# Tuning a nanobody against a sigma-70-like protein

The target is a sigma-70-like protein from the Terrabacteria group, possibly a single domain of it. The binding site is a mostly helical patch that mixes nonpolar and charged side chains.

Target sequence: MLDEAERRYRSGEILRLIAGDLGVSRQRLAERLRDRGVRLRGEQPSPEQVLEMCRRYEQGESLARVGAKVGFNASTVRTNLLRAGVALRDPHGRER

Starting nanobody: QVQLVETGGGLVQPGGSLRLSCAASGFTISKHFMGWARQVPGKGLEWVSYIFPGGYIDYQDSVKGRFTISRDNAKSTVYLQMNSLKPEDTAVYYCATALYDPSSGISLFSWGQGTQVTVSS

Co-folded model of the target and the binder:
Amino acid sequence: MLDEAERRYRSGEILRLIAGDLGVSRQRLAERLRDRGVRLRGEQPSPEQVLEMCRRYEQGESLARVGAKVGFNASTVRTNLLRAGVALRDPHGRER
Amino acid sequence: QVQLVETGGGLVQPGGSLRLSCAASGFTISKHFMGWARQVPGKGLEWVSYIFPGGYIDYQDSVKGRFTISRDNAKSTVYLQMNSLKPEDTAVYYCATALYDPSSGISLFSWGQGTQVTVSS
């Protein structure tokens, strides 16, 4: 059961669909997959990941570059930097 | 020197409540990540709840609606109010902060020594 769910998830199926087929909540399936070492797509960054985003951004990396390094898209990085209290740079500020 | 001292743990029956306190010194708590993590027997360390300087608060799904993190900046203290406690909440609870050193560019977690919470016998 979990082996098949992991295979389906890694193949690109969305977690809610797999959980629905198994008759469990998305949250419960997510917990089981995380326990098996599976990194979930769209999962909220951990505190460690948010702090690393802050560190890289404040050292001058772009949102896109930070995202590439930490494993999240730029919009997720932006959202979490704001939540962490980091002031975002003007799009042209570093080039001026 | 940064210090974090947890208090408020103890033995409590299922359905009971506890309030953990984390007394902090050596830094301004409102300017730093503050969080609670726990070591459940047989599992690794896991985040329970945390608050970032921007005011963002999050909770582990299993404690949402039962636990509340807060801080009192005047007392340099972070709290975890734990209600409707369950046996699976049994763990050593640790307070943590993350300090970013601009001169080195390194973020470091500092941890307290932990306080034991035991739910039921």

Numbering runs sequentially along each chain, with no antibody scheme. All structures and binding effects here are computed predictions, not measurements.

Initially, binder Phe33, Trp47 and Tyr50 surround target Pro47, while the CDR3 loop reaches target Glu48, Leu51 and Arg55. Each round mutates the best binder so far, called the template.

## Round 1: Tyr50Phe, Gly55Lys, Tyr56Arg, Tyr100Ala

Problem: What happens to binding with these mutations?

Solution: Predicted binding decreases. Tyr50, Tyr56 and Tyr100 originally rest against target Pro47, Arg83 and Arg55, respectively, and the variant has no reliable pose. New positive charges near target Arg83 may contribute, but no mutation is isolated. The template stays.

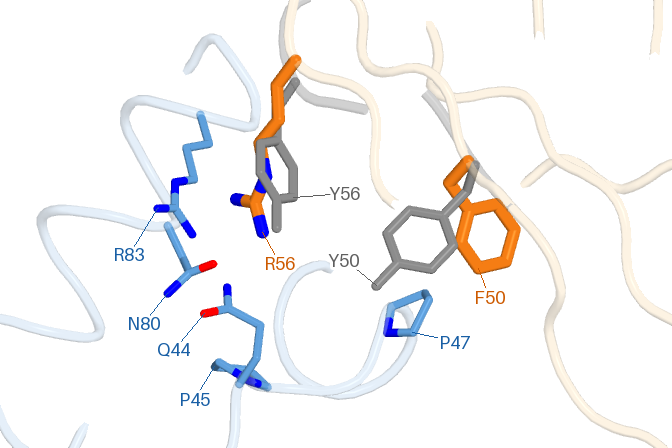
Tyr50Phe and Tyr56Arg overlaid on the earlier pose near target Pro47 and Arg83, with old side chains gray, new ones orange and target residues blue. Only one of the repeated predictions is pictured each time, with dashes for its possible hydrogen bonds; the description keeps to bonds found in a majority of the models.

## Round 2: Phe109Thr

Problem: How does this variant bind compared with the template?

Solution: It is predicted to bind more weakly. In CDR3, Phe109 lies against target Glu48 and Leu51. Threonine is probably too small to cover them, and the pose becomes uncertain. Phe109 stays.

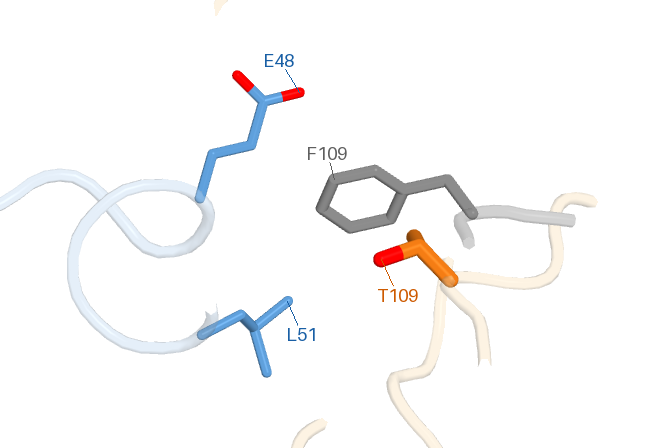
Phe109Thr beside target Glu48 and Leu51.

## Round 3: Phe33Val

Problem: Would you expect this mutation to help engage the target?

Solution: No, it is expected to hinder engagement badly. In CDR1, Phe33 sits against target Pro47, while the valine variant cannot be placed confidently. Aromatic faces suit proline rings, which may explain the loss. Phe33 stays.

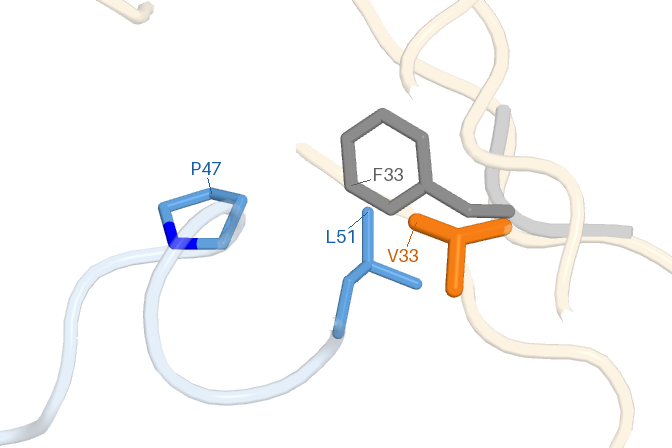
Phe33Val overlaid on the earlier pose near target Pro47 and Leu51.

## Round 4: Phe52Leu, Tyr100Ala, Ser107Lys

Problem: Would these mutations help or hurt the interaction?

Solution: Hurt, and heavily, in the prediction. The variant gives up the ring on target Val50 and Ala84 (Phe52) and the one on target Arg55 (Tyr100), and adds a lysine near that arginine. Any of these could explain its uncertain pose. None is kept.

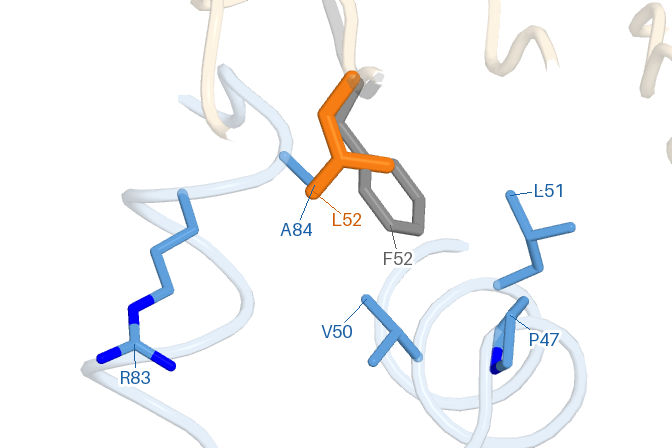
Phe52Leu overlaid on the earlier pose near target Val50 and Ala84.

## Round 5: Phe52Tyr

Problem: Does this mutation help, hurt or leave binding alone?

Solution: It is predicted to hurt. In CDR2, Phe52 meets target Val50 and Ala84, a nonpolar spot that may poorly accommodate a hydroxyl. No dependable pose emerges, and Phe52 stays.

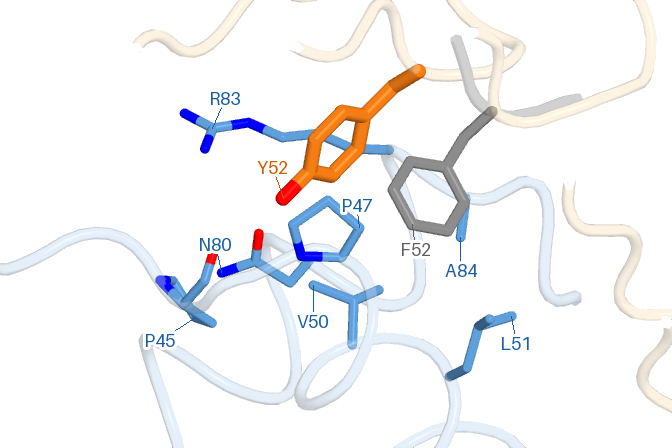
Phe52Tyr near target Val50, Arg83 and Ala84.

## Round 6: Tyr100Arg

Problem: What happens to binding with this CDR3 mutation?

Solution: Predicted binding increases. Tyr100 leans on target Arg55, whereas arginine forms a salt bridge with target Glu58. Pairing opposite charges apparently outweighs the lost ring contact. This becomes the template.

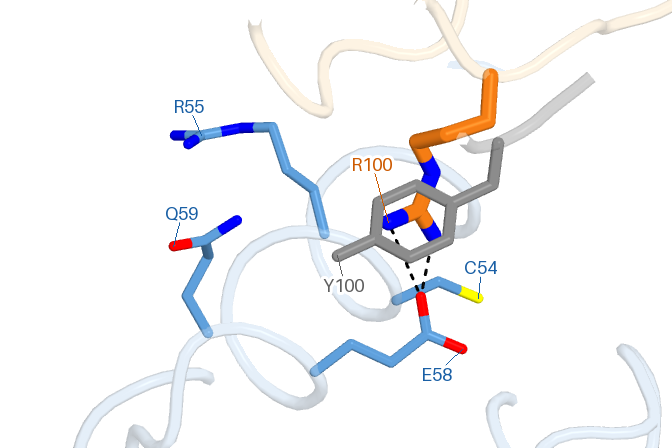
Tyr100Arg near target Arg55 and Glu58.

## Round 7: Phe33Met

Problem: How does this variant compare with the template?

Solution: It is predicted to bind far more weakly, with no trustworthy pose. Methionine is hydrophobic but flexible, so it probably cannot replace the flat face that Phe33 offers target Pro47. Phe33 stays.

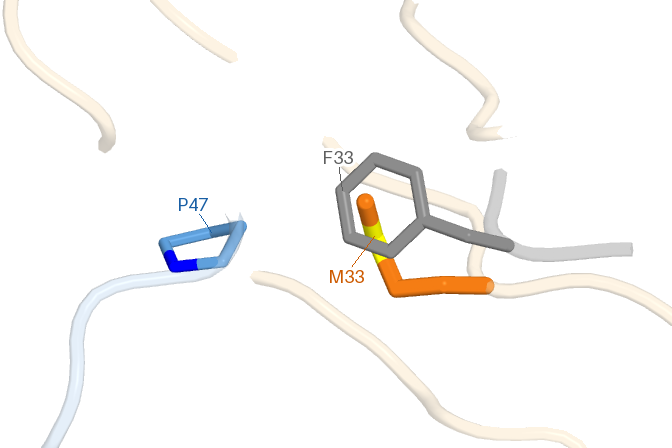
Phe33Met beside target Pro47.

## Round 8: Phe33Tyr, Tyr56Ile, Ala98Gly, Phe109Ser

Problem: Should these mutations help engage the target?

Solution: No, they are expected to hinder it severely. They alter the side chains touching target Pro47 (Phe33), Gln44 and Arg83 (Tyr56), and Leu51 (Ala98 and Phe109). The pose becomes unreliable, perhaps from lost packing, though the blame cannot be divided. The template stays.

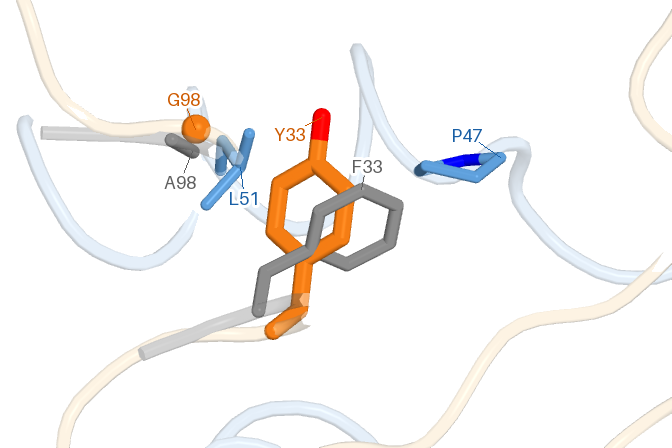
Phe33Tyr and Ala98Gly overlaid on the earlier pose near target Pro47 and Leu51.

## Round 9: Tyr56Ser

Problem: Would this mutation help or hurt?

Solution: Hurt, by a large predicted margin. In CDR2, Tyr56 hydrogen-bonds to target Gln44 and lies along target Arg83. Serine is presumably too short to do both in this template, and no convincing pose remains. Tyr56 stays.

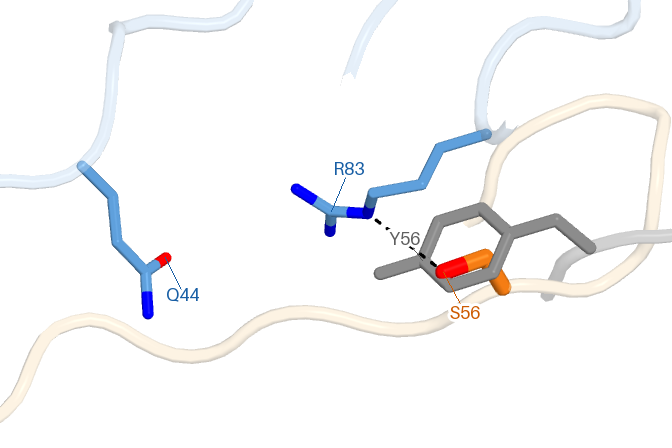
Tyr56Ser near target Gln44 and Arg83.

## Round 10: Tyr50Glu, Phe52Tyr, Gly54Val

Problem: Are these CDR2 mutations helpful, harmful or neutral?

Solution: Very harmful, by prediction, leaving the pose unresolved. A charge replaces the ring against target Pro47, and Phe52Tyr has already fared poorly alone. Valine might also disturb the backbone hydrogen bond between Gly54 and target Arg83. None is kept.

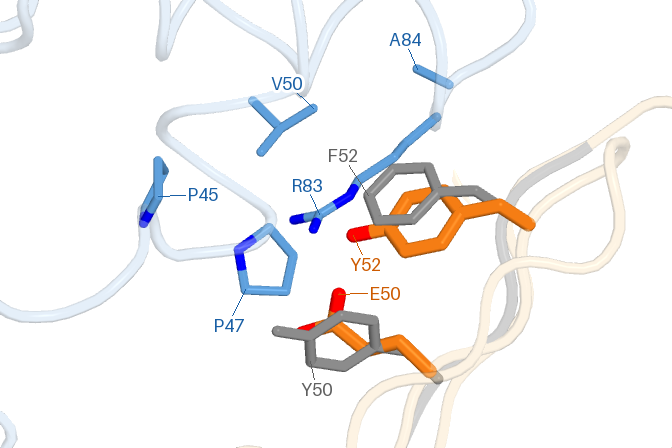
Phe52Tyr and Tyr50Glu overlaid on the earlier pose near target Pro47, Val50 and Ala84.

## Round 11: Ile57Gln, Ser107Tyr, Leu108Arg

Problem: What happens to binding with this combination?

Solution: Predicted binding increases greatly. In CDR3, Ser107 only grazes target Leu51, but tyrosine spreads across target Leu51, Cys54, Arg55 and Glu58 and hydrogen-bonds to that glutamate. Positions 57 and 108 make no lasting contact before or after, so Tyr107 is the likeliest contributor, although it is not tested alone. All three enter the template.

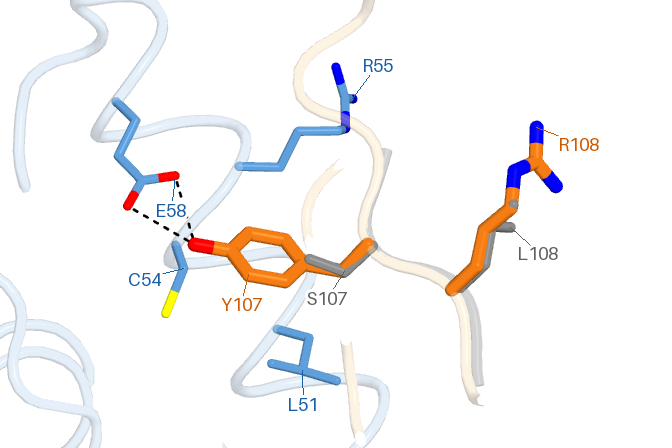
Ser107Tyr and Leu108Arg with target Leu51, Cys54, Arg55 and Glu58.

## Round 12: Ala98Phe

Problem: How does this CDR3 variant bind relative to the template?

Solution: Its predicted binding is far weaker. Phenylalanine touches target Leu51 as alanine does, and binder Phe33 and Phe52 now reach it too. However, Tyr107 loses that leucine, Phe52 loses target Arg83, and the Arg100 salt bridge breaks. The extra bulk seems to disrupt this template's fit, so Ala98 stays.

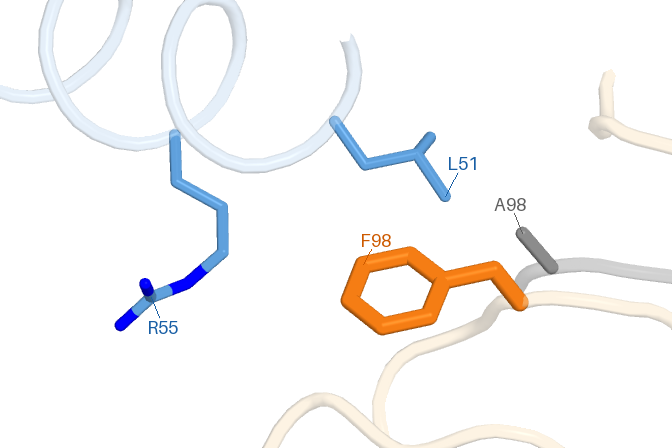
Ala98Phe near target Leu51 and Arg55.

## Round 13: His32Asn, Tyr56Ser, Ala98Phe, Ser104Lys

Problem: Would you expect these mutations to help engagement?

Solution: Yes, they are predicted to help. The pose shifts, and Phe98 covers target Val50 as well as Leu51. Ser56 keeps the hydrogen bond that Tyr56 now makes to target Arg83, without the ring packing, and binder Asp58 gains a salt bridge to that arginine. Binder Arg100 and Pro102 pick up target Cys54 and Glu58, respectively. Asn32 and Lys104 make no stable contact.

Tyr56Ser and Ala98Phe each lost alone on earlier templates. Perhaps the smaller residue permits a shift that accommodates the larger one, but that pairing is not isolated. All four are carried forward.

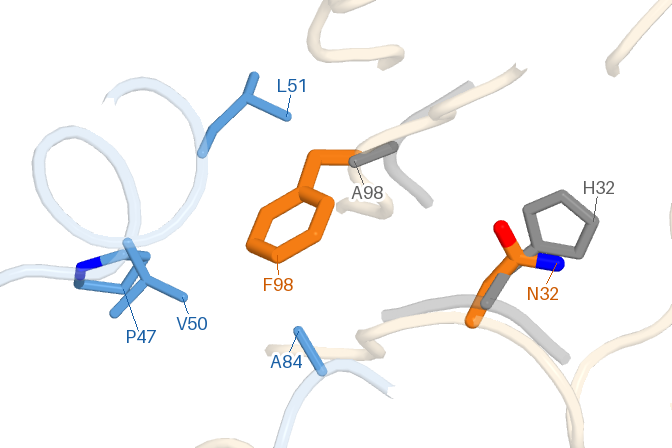
Ala98Phe and His32Asn with target Pro47, Val50, Leu51 and Ala84.

## Round 14: Ser56Val, Asp58His, Arg108Thr

Problem: Would this set help or hurt the interaction?

Solution: Hurt, substantially, as modelled. The hydrogen bond from Ser56 and the salt bridge from Asp58 to target Arg83 both disappear. The binder adopts a different pose, where Thr108 only brushes that arginine. Losing both polar partners is a plausible cause. The template stays.

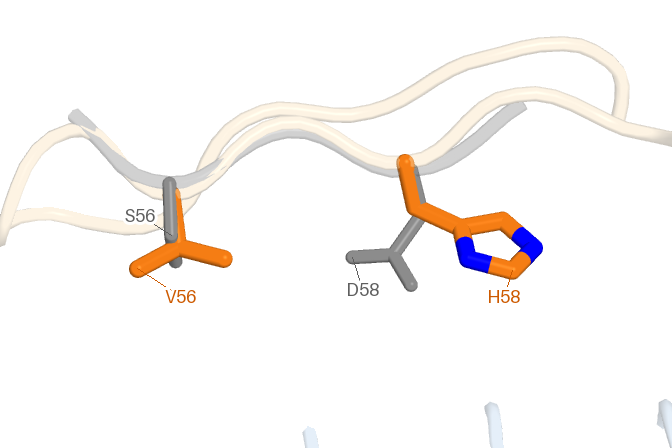
Asp58His and Ser56Val, with the old binder overlaid on the new pose and no target residue close enough to draw.

## Round 15: Ser56Tyr, Phe98Val, Tyr107Phe

Problem: Do these mutations help, hurt or change nothing?

Solution: They are predicted to hurt greatly. Val98 loses target Val50 and hardly reaches Leu51. Phe107 keeps its packing but lacks the hydroxyl that bonds to target Glu58. Tyr56 rests on target Arg83 without a hydrogen bond, and the Asp58 salt bridge goes. These losses may add up, and the template stays.

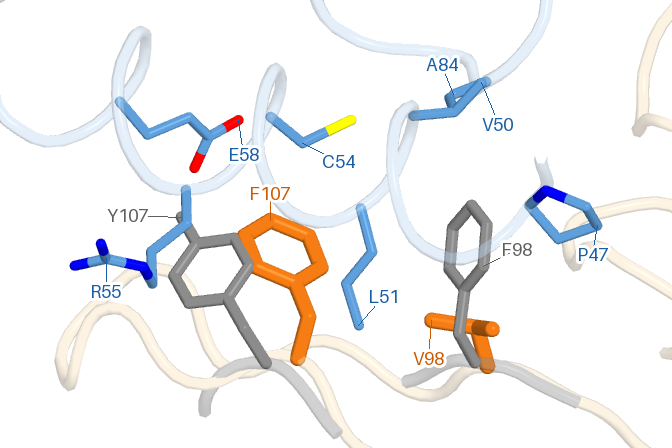
Tyr107Phe and Phe98Val near target Val50, Leu51 and Glu58.

## Round 16: Ser56Tyr, Gln57Lys, Phe98Trp

Problem: What happens to binding with these three mutations?

Solution: Predicted binding decreases sharply. The pose shifts, and Trp98 touches target Leu51 but not Val50, suggesting it is too large. Tyr56 both lies against and hydrogen-bonds to target Arg83, yet binder Phe52, Gln57's replacement lysine and Asp58 all lose their contacts with that arginine. None is kept.

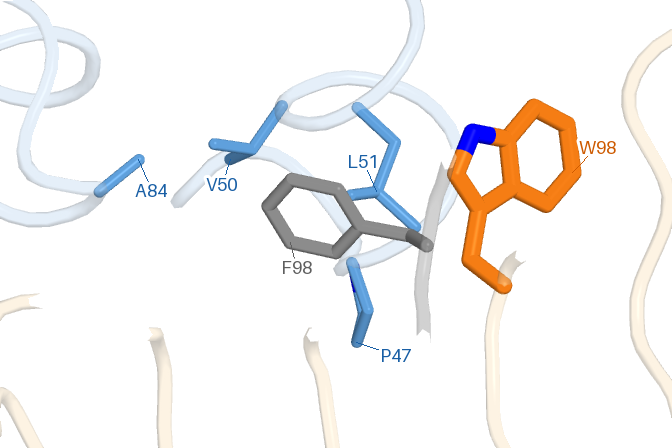
Phe98Trp near target Val50 and Leu51.

## Round 17: Phe33Leu, Tyr50Ile, Gly54Ala, Arg108Ile

Problem: How does this variant bind compared with the template?

Solution: Far more weakly, the prediction says, and without a credible pose. Two rings against target Pro47 become aliphatic side chains. That probably matters more than changing Gly54 and Arg108, which only skim the target. The template stays.

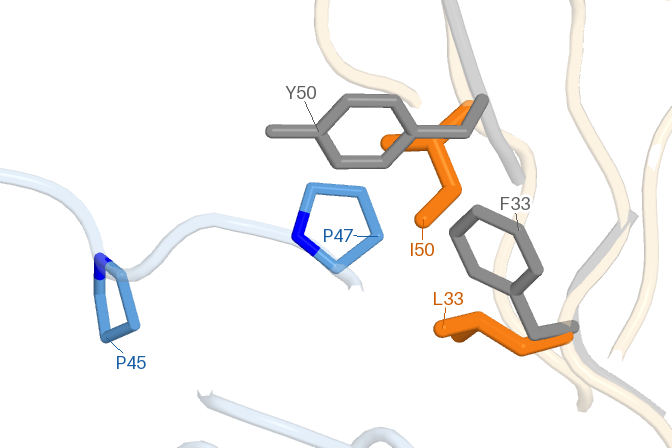
Tyr50Ile and Phe33Leu overlaid on the earlier pose near target Pro45 and Pro47.

## The resulting design

The best design comes from round 13 and includes the mutations from rounds 6 and 11. It is predicted to bind far better than the start, with moderate confidence in its interface.

Final nanobody: QVQLVETGGGLVQPGGSLRLSCAASGFTISKNFMGWARQVPGKGLEWVSYIFPGGSQDYQDSVKGRFTISRDNAKSTVYLQMNSLKPEDTAVYYCATFLRDPSKGIYRFSWGQGTQVTVSS

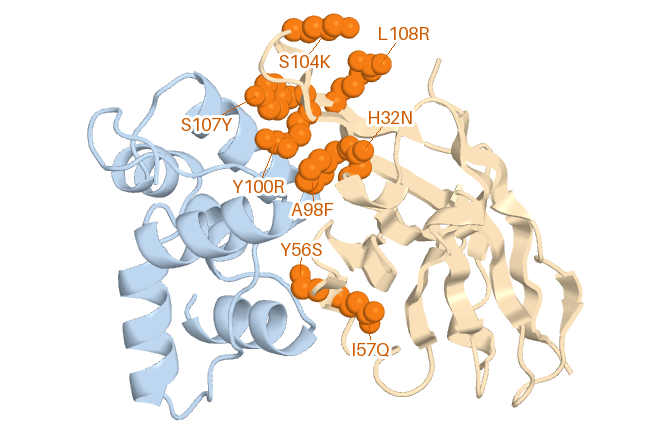
The final complex, with the target pale blue, the binder pale orange and side chains that differ from the start as orange spheres.

## What this target wants

The predictions favor an aromatic center. Binder Phe33, Trp47, Tyr50 and Phe109 surround target Pro47, with Trp47 also hydrogen-bonding to target Glu48. Binder Phe52, Phe98 and Phe109 together cover target Val50, Leu51 and Ala84.

At the edges, they favor complementary polar groups. Target Glu58 takes a salt bridge from Arg100 and a hydrogen bond from Tyr107, whose ring also lies along the helix. Target Arg83 pairs with binder Ser56 and Asp58.

They disfavor trading Phe33 or Phe109 for smaller side chains, adding a hydroxyl to Phe52, and removing the polar partners of target Arg83. Ser56 and Phe98 appear to depend on context: the predictions favor them as part of a combination, so avoid introducing either alone.